# An antibody Fv against a DUF4258 domain-containing protein

The binder covers a face of β-strands and the neighbouring helices and loops of a DUF4258 domain-containing protein from Ignavibacteria. Hydrophobic side chains lie on the strands, surrounded by arginines, lysines and several acidic residues.

Target sequence: MSNFILSEHAKKVITERKIDVKWIDQACRKPDHVDNDKKSINLEHRLKIITDYDNRVLRVVCNVESDPITIVTAFFDRRMKGELK

Starting Fv: VH: QVQLQESGPGLVKPSETLSLTCTVSGGSISDYAWSWIRQPPGKGLEWIGYIEYPDETYYNPSLKSRVTISVDTAKNQFSLNLNSVTAADTAVYYCARNYGFYGDSSSYYEILDVWGQGTPVTVSS VL: DIVMTQSPLSLPVTPGEPASMSCRSSQSLLDIFGESALDWYLQKPGQSPQLLIYLVSKRFSGVSDRFSGSGSGTNFTLKISRVEAEDVGVYYCMQHGDDLFTFGPGTKVDIK

Co-folded model of the target and the binder:
């Protein structure tokens, strides 16, 4: 069972960016790093190293005001590759 | 200091495959995404597609059925194959780097920040 | 698909005077965070394109503050406050709001 809801925007970008939902789930459950959003106290970024995809870093933007949390957007953050751990 | 250089034949016969290579120096091809763009004589720019290492590709829908973009990490190169060319494919072909980042509002954004010099390709009998 | 248009297609200018050009998209480029994925590129004669402005109004590194961008949604403007001879070339707007790249047809800036 998933601990998150995908926003309509998140559904769109996951398809467009070819992001596997299992990677979103991994980032939500066991992030390798968590950042606060630069502008919104209700948003946090959960970062996960995706070993199945060249150790790229998936950045998942979450609204943590709700329970379950809402996934606002997600993308591979190329600048973070090799920067975690 | 990343530099890009296109190479390949300047003349291709109709119905054949156009093959170009972009050599990347001053950086690793596995760290970014990489685009091909073309410009027919006297006309504007048309994005062809990009690849993100190792194999994630995105293509202009108008060209998707004929285009393959690939990476060779051993040579630090990426390549364009365009099948079944016609005179309409005559253009200067550019390679470019996709530099990705997220902004203050958490939108993910890509810019084409480094371009090759361009290589002219003529499709003629 | 998103269609980009630009006006004017040809813009004769006099050095020292201001210049202005427009870009329009067939669909809104406004995202859920209030930003529009719209960039401006300059191609000087005989050169490759170079990035000038990204995210509507942000100047790329090394770009003169004579260049400014504005707009939102479907309508965008690039301004040059004082034209210099080196500003000659074709200015392309480009959108990336659908994770594809679409260029406008270009505005050719040339000295009168």
């Amino acid at each position: 069972m998933s601990n998150f809801i995908l926003s309509e925007h998140a559904k769109k970008v996951i398809t467009e960016r070819k992001i596997d939902v299992k990677w979103i789930d991994q980032a939500c459950r066991k992030p390798d790093h968590v950042d606060n959003d630069k502008k919104s106290i209700n948003l946090e970024h959960r970062l996960k190293i995706i070993t199945d995809y060249d150790n790229r870093v998936l950045r998942v933007v979450c609204n943590v005001e709700s329970d379950p949390i809402t996934i606002v957007t997600a993308f591979f953050d190329r600048r973070m590759k090799g920067e975690l751990k | 200091q990343v530099q890009l250089q296109e190479s390949g034949p300047g003349l291709v016969k109709p119905s054949e495959t156009l093959s170009l290579t972009c050599t990347v120096s001053g950086g690793s091809i596995s760290d970014y995404a990489w685009s091909w763009i073309r410009q027919p004589p006297g006309k504007g720019l048309e994005w062809i597609g990009y690849i993100e290492y190792p194999d994630e590709t995105y293509y202009n829908p108008s060209l998707k059925s004929r285009v393959t973009i690939s990476v060779d990490t051993a040579k630090n190169q990426f390549s364009l194959n365009l099948n079944s060319v016609t005179a309409a494919d005559t253009a200067v072909y550019y390679c470019a780097r996709n530099y990705g980042f997220y902004g203050d509002s958490s939108s993910y954004y890509e810019i084409l920040d480094v371009w090759g010099q361009g290589t002219p390709v003529t499709v003629s009998s | 698909d998103i269609v980009m248009t630009q006006s004017p297609l040809s813009l004769p200018v006099t050095p020292g005077e201001p210049a202005s050009m427009s870009c329009r998209s067939s669909q809104s480029l406004l995202d859920i965070f209030g930003e529009s994925a719209l960039d401006w590129y300059l191609q000087k004669p005989g050169q490759s394109p170079q990035l000038l402005i990204y995210l509507v109004s942000k100047r790329f590194s090394g770009v003169s503050d004579r260049f400014s961008g504005s707009g939102s949604g479907t309508n965008f403007t690039l301004k040059i406050s004082r034209v210099e001879a080196e500003d000659v070339g074709v200015y392309y707007c480009m959108q990336h709001g659908d994770d594809l790249f679409t260029f406008g047809p270009g505005t050719k800036v040339d000295i009168k």

Every structure and outcome here is computed, so comparisons rest on predictions and not on measured affinities. Numbering runs sequentially along each chain and follows no antibody scheme. Binder residues are marked heavy or light, and unmarked residues belong to the target. Each round mutates the running best, initially the starting Fv, and is compared with it.

## The helices and the edges of the site

Round 1 tries heavy Y58I + light D98F, and predicted binding is much weaker. Heavy Y58, in CDR-H2, lies against R17 and K18 and hydrogen-bonds to the R17 backbone, while light D98, in CDR-L3, only grazes E16. Isoleucine has neither the ring nor the hydroxyl, a plausible cost. The mutant has no reliably modelled position on the target, so its contacts are unknown.

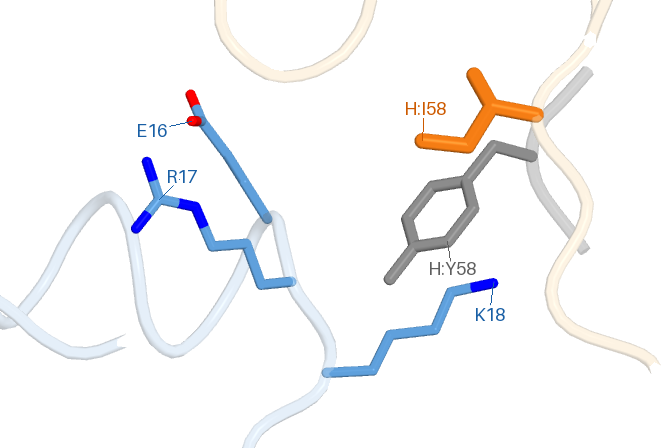
Heavy Y58I near E16, R17 and K18, with the old side chain in gray, the new one in orange and target residues in blue. Here and below, any dashes link polar atoms that lie close in one sampled model; some don't hold up in repeat predictions, and the text doesn't count them.

With light I32T + light D99G in round 2, predicted binding is reduced. Threonine keeps the contact that light I32, in CDR-L1, makes with H9. Light D99 forms a salt bridge with R17 but sits near the like charge of E16, and glycine removes both interactions. Light G97 gains a backbone hydrogen bond to K12, which seems too little to compensate.

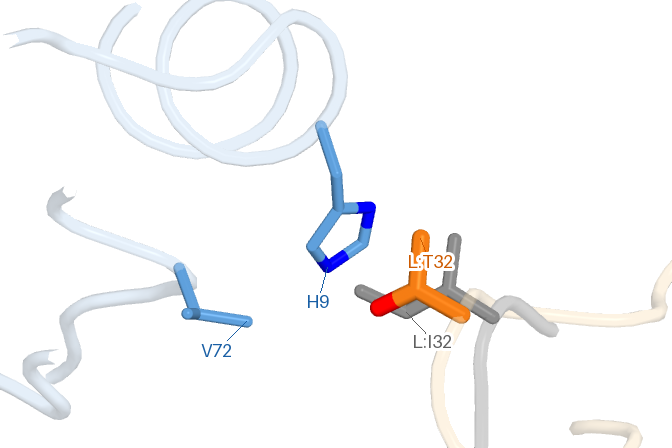
Light I32T beside H9 and V72.

Round 3, heavy P54M + heavy Y99S, greatly reduces predicted binding. Heavy P54 rests on the target's Y53, and heavy Y99, in CDR-H3, both lies along R79 and hydrogen-bonds to it. The mutant cannot be placed with confidence. Losing proline may loosen CDR-H2, and serine is probably too short to replace the tyrosine.

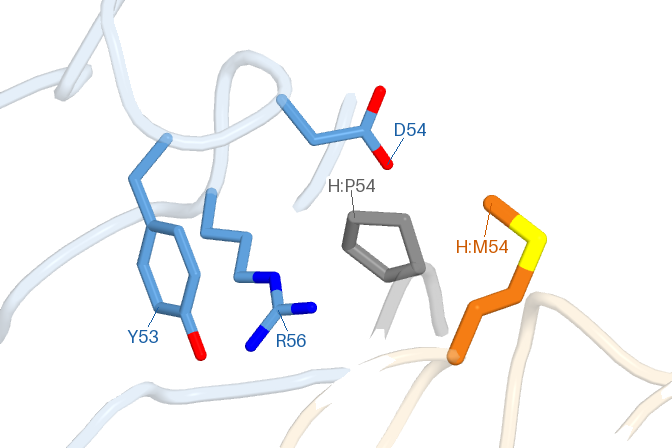
Heavy P54M with the target's Y53, D54 and R56.

Heavy E110Q + light I32M follows in round 4, with far weaker predicted binding. Glutamine keeps the shape of heavy E110 but lacks the charge for its salt bridge to R78. Methionine puts a longer, more flexible chain where light I32 meets H9. With no dependable model of the complex, either could be responsible.

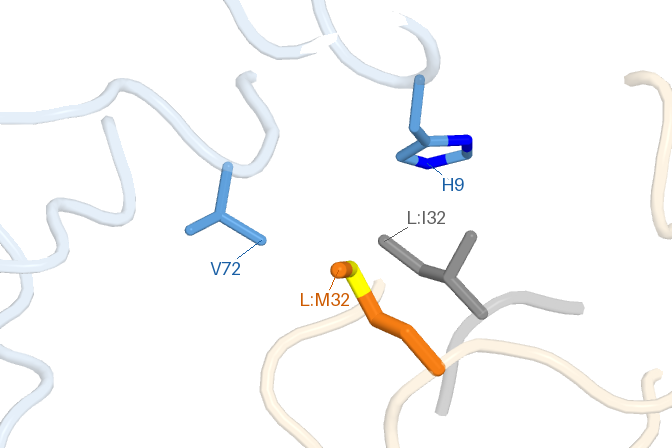
Light I32M beside H9 and V72.

## The strand face

In round 5, heavy Y102W + light F33L lowers predicted binding sharply. Heavy Y102 nestles among K38, H45, R59 and F75, and light F33 covers V72 and T73. Tryptophan may crowd the first site and leucine may underfill the second, though the mutant's placement is too uncertain to show this.

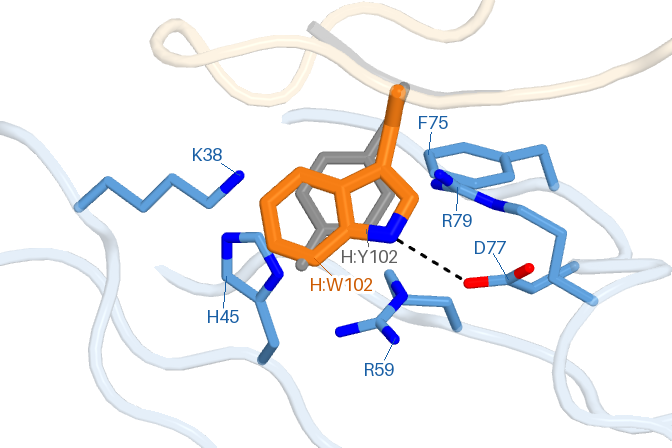
Heavy Y102W amid K38, H45, R59, F75, D77 and R79.

Round 6 makes heavy D104E + heavy Y108F, and predicted binding is much reduced. Heavy D104 only skims K38 and K39, whereas heavy Y108 lies on F75 and hydrogen-bonds to R78. Phenylalanine lacks the hydroxyl for that bond. No trustworthy complex emerges, and the longer acid could also disturb CDR-H3.

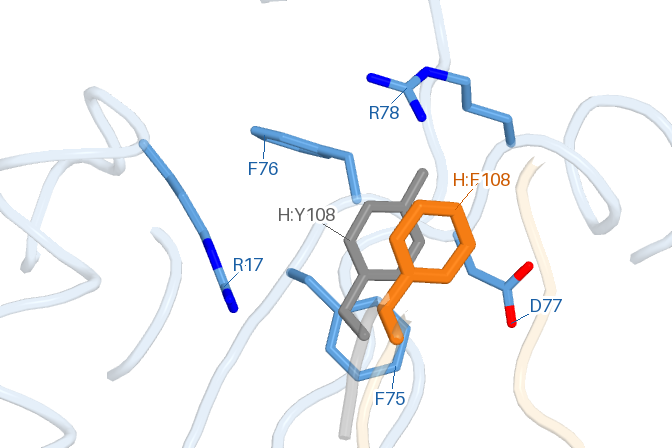
Heavy Y108F with R17, F75, F76, D77 and R78.

Predicted binding is far weaker for heavy D104E + light I32Q in round 7, and the binding mode is unresolved. Glutamine puts a polar amide in place of the hydrocarbon against H9. Heavy D104E recurs from round 6, but its faint original contacts do not explain such a loss, and any role in loop shape is conjecture.

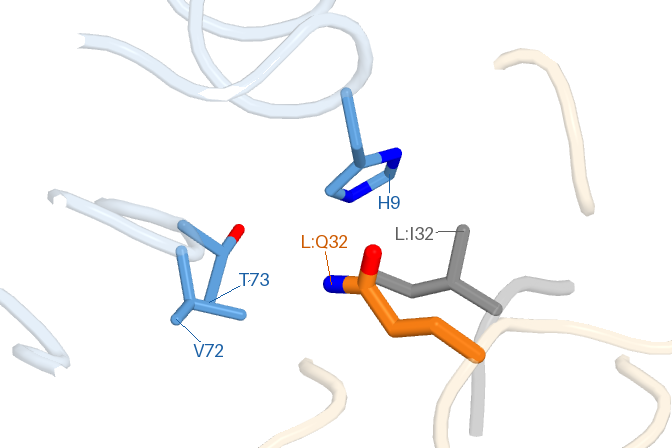
Light I32Q near H9, V72 and T73.

Round 8 pairs heavy D104S + heavy Y108L, giving much weaker predicted binding. Serine removes a negative charge near K38 and K39. Leucine removes both the ring over F75 and the hydroxyl that reaches R78. The latter looks costlier, but there is no credible model to check it against.

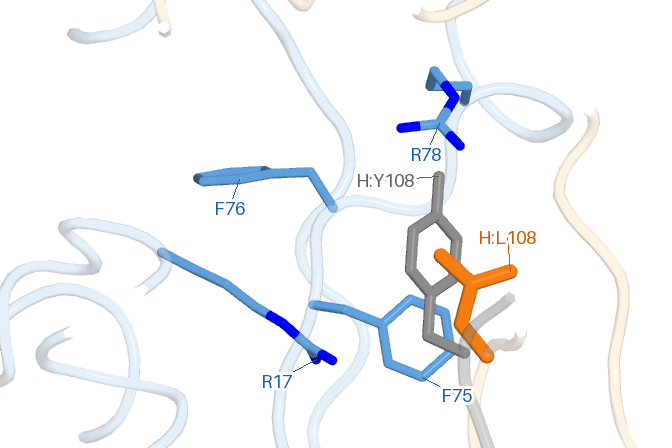
Heavy Y108L with R17, F75, F76 and R78.

Heavy Y58F + light F33W, in round 9, leaves predicted binding greatly reduced. Phenylalanine keeps a ring for R17 and K18 but cannot make the hydrogen bond to the R17 backbone. Tryptophan enlarges the side chain over V72 and T73, perhaps beyond the available room. The prediction settles on no clear arrangement.

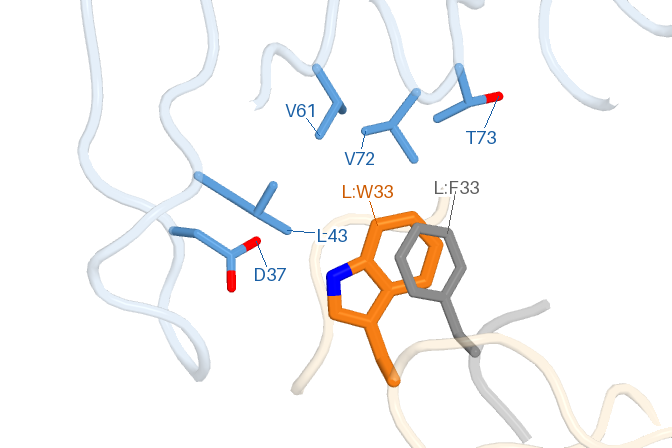
Light F33W among D37, L43, V61, V72 and T73.

## CDR-H2 and its neighbours

Round 10 introduces heavy S30I + heavy Y50K, and predicted binding falls steeply. Heavy S30, in CDR-H1, only brushes K81, as heavy Y50 does R78. These marginal contacts explain little, and the mutant is not reliably positioned. A lysine near R78 may be repelled, or losing the tyrosine may unsettle neighbouring loops.

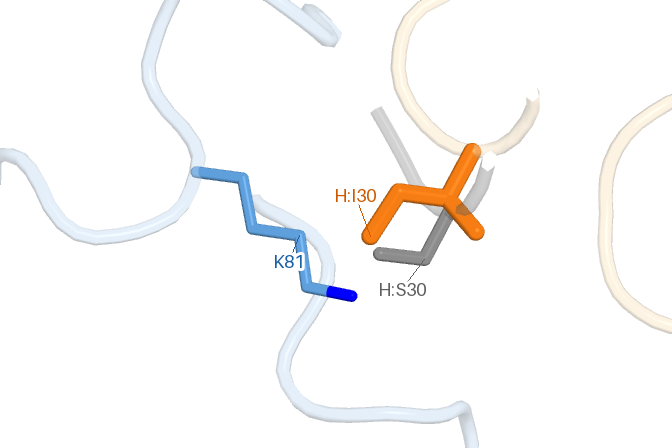
Heavy S30I near K81.

For heavy E56L + light D99N in round 11, predicted binding is improved, and this becomes the running best. Heavy E56 touches K18 without forming a salt bridge, and leucine keeps the contact, presumably suiting the lysine's hydrocarbon stem. Light N99 gives up the salt bridge to R17 but replaces the likely repulsion from E16 with a hydrogen bond.

Elsewhere, heavy Y58 settles against E16, and backbone hydrogen bonds appear from heavy S30 to R56 and from heavy G103 to K38. The gain cannot be assigned to either mutation alone.

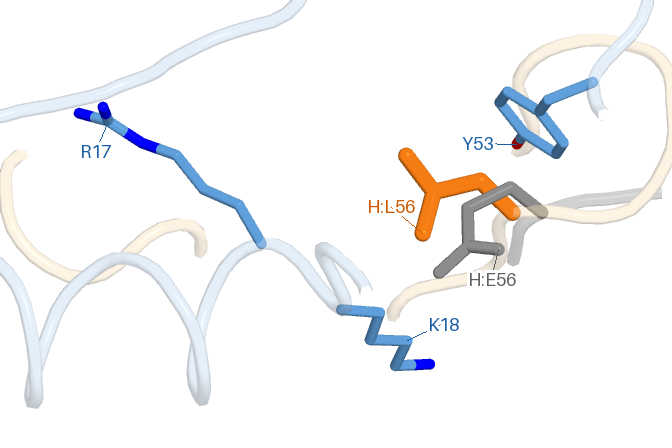
Heavy E56L with the target's R17, K18 and Y53.

Round 12 adds heavy Y58F + light D98N, and predicted binding is stronger, so both are carried forward. Heavy F58 loses the tyrosine's hydrogen bond, by now to the E16 backbone, and lies against E16 and R17. Light N98 makes no lasting target contact, but it removes a negative charge near E16.

R17 gains a hydrogen bond from heavy Y50, a salt bridge from heavy E52 and contact with heavy L56. In exchange, heavy S30 loses its bond to R56, and close contact is lost between heavy E52 and R78 and between heavy Y53 and D54. Since heavy Y58F also appears in round 9, the loss there may reflect light F33W or the different background.

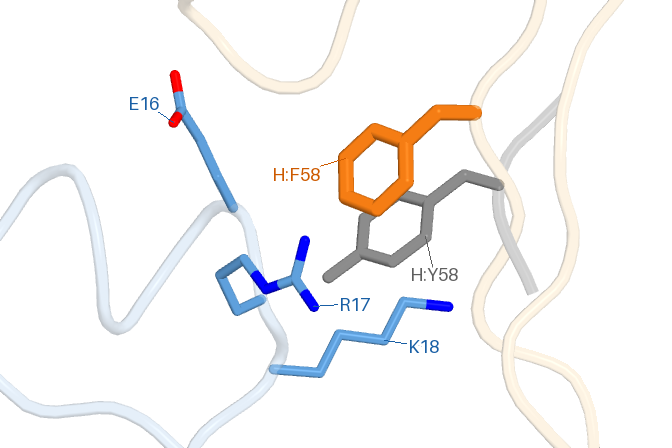
Heavy Y58F beside E16, R17 and K18.

With heavy F58L + heavy Y108L in round 13, predicted binding is far weaker. Heavy L58 leaves R17 and scarcely reaches E16. Heavy L108 still meets F75 but loses the tyrosine's contact with D77 and its hydrogen bond to the R78 backbone. R17 also parts from heavy Y50, E52 and E110, while the contacts traded away in round 12 return. Leucine appears to be a poor stand-in for one or both rings.

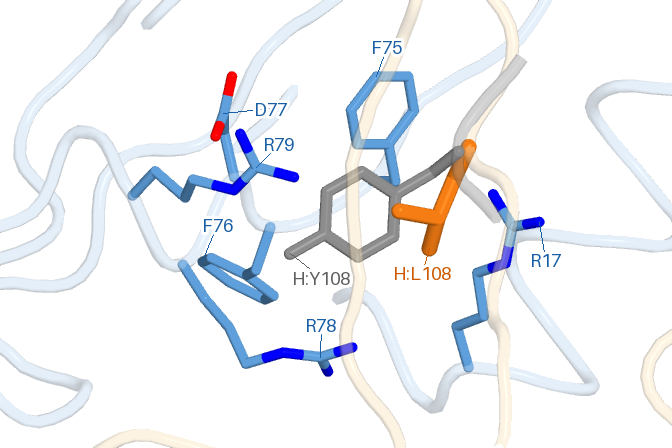
Heavy Y108L with R17, F75, F76, D77, R78 and R79.

Round 14 tests heavy L56G + heavy S106T, which reduces predicted binding. Glycine gives up the leucine's contacts with R17 and K18 and only grazes the target's Y53. Threonine preserves the serine's hydrogen bond to D37 and contact with V61, but not its bond to H45. Heavy Y50 and E52 release R17, and heavy F58 leaves E16. New backbone bonds from heavy S30 and E52 apparently do not make up the difference.

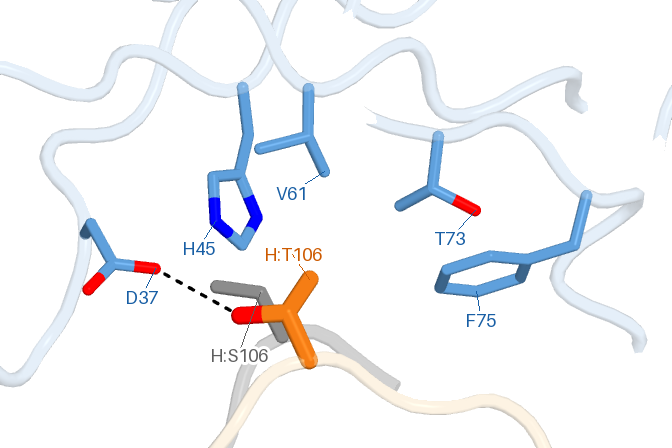
Heavy S106T among D37, H45, V61, T73 and F75.

## The arginines R17, R78 and R79

In round 15, heavy S30Y + heavy Y32D gives stronger predicted binding and becomes the running best. Heavy position 30 stays peripheral, trading a faint contact with R56 for one with D54. Heavy Y32 hardly reaches R78, whereas the aspartate forms a salt bridge with R79. Backbone hydrogen bonds also form from heavy D31 and G100 to R79, and from heavy N98 to R78. The added charge is the likelier cause, although it is not tested alone.

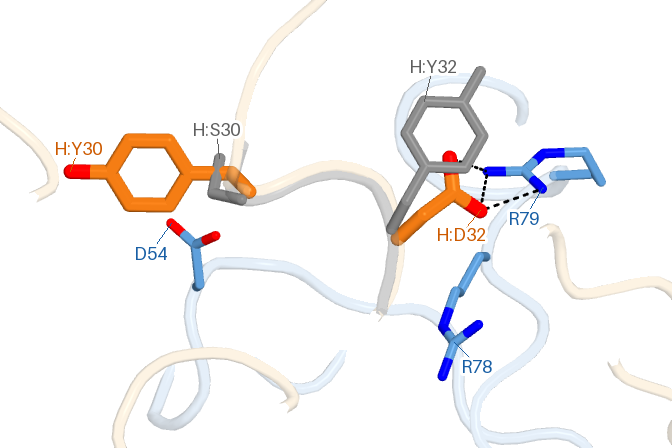
Heavy Y32D and heavy S30Y with D54, R78 and R79.

Predicted binding is weaker with heavy F58N + heavy E110D in round 16. Asparagine loses the ring's contact with R17 and only skims E16 and K18. Heavy E110 bridges both R17 and R78, but the shorter aspartate reaches just R78. Heavy Y50, E52 and L56 also lose hold of R17. CDR-H2 regains contacts with R78 and D54, as in round 13, but these seem to be worth less.

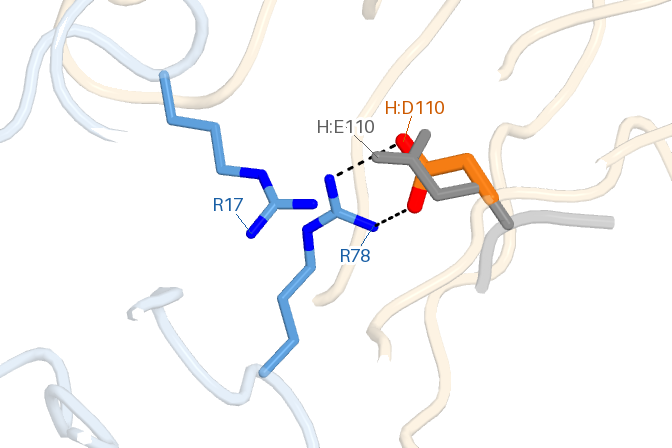
Heavy E110D with R17 and R78.

Round 17 makes heavy D32A + light N99L, and predicted binding is greatly reduced. Alanine cannot form the salt bridge to R79, and the backbone bond from heavy D31 goes too. Leucine touches E16 and R17 but cannot hydrogen-bond to them as light N99 does. Heavy Y50 and E52 lose R17 as well. Both mutations put nonpolar groups against charged partners, which probably explains the drop.

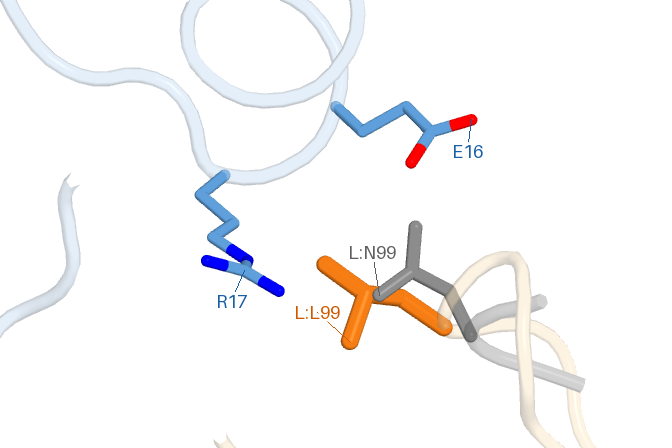
Light N99L beside E16 and R17.

## The whole interface

The best design overall comes from round 15 and carries heavy S30Y + Y32D + E56L + Y58F and light D98N + D99N. Its predicted binding is much stronger than that of the starting Fv, and its interface is modelled with confidence.

Final Fv: VH: QVQLQESGPGLVKPSETLSLTCTVSGGSIYDDAWSWIRQPPGKGLEWIGYIEYPDLTFYNPSLKSRVTISVDTAKNQFSLNLNSVTAADTAVYYCARNYGFYGDSSSYYEILDVWGQGTPVTVSS VL: DIVMTQSPLSLPVTPGEPASMSCRSSQSLLDIFGESALDWYLQKPGQSPQLLIYLVSKRFSGVSDRFSGSGSGTNFTLKISRVEAEDVGVYYCMQHGNNLFTFGPGTKVDIK

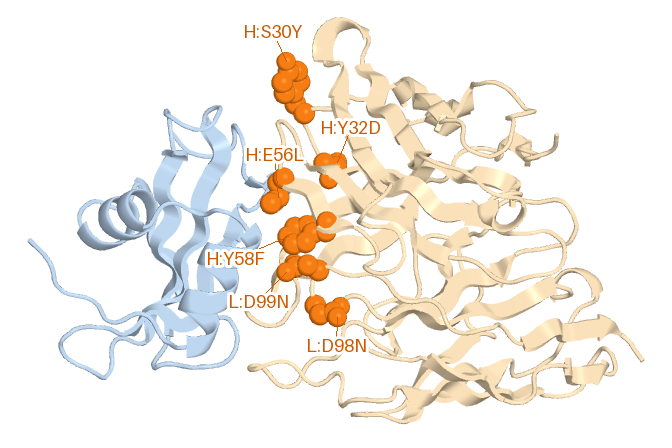
The final complex, with the target in pale blue, the binder in pale orange and side chains that differ from the start as orange spheres.

Because every round pairs mutations, preferences at individual positions are inferences. The predictions favor acids that reach the target's arginines: heavy D32 for R79, heavy E52 for R17, R56 and R78, and a full-length heavy E110 for R17 and R78. Around R17 they also favor an aromatic ring at heavy 58, leucine at heavy 56 and the hydrogen bond from heavy Y50. Near E16, neutral amides at light 98 and 99 are preferred, with light N99 bonding to both E16 and R17.

On and beside the strands, the predictions favor the starting residues: heavy Y102 and Y108 around F75, the small hydroxyl of heavy S106 at D37 and H45, light F33 over V72 and T73, and light I32 against H9. Heavy P54, Y99 and D104 also appear best left alone. The changes to avoid are resizing the rings on the strand face, replacing the ring at heavy 58 with a smaller side chain, neutralizing or shortening the arginine-facing acids, and putting glycine or leucine at light 99.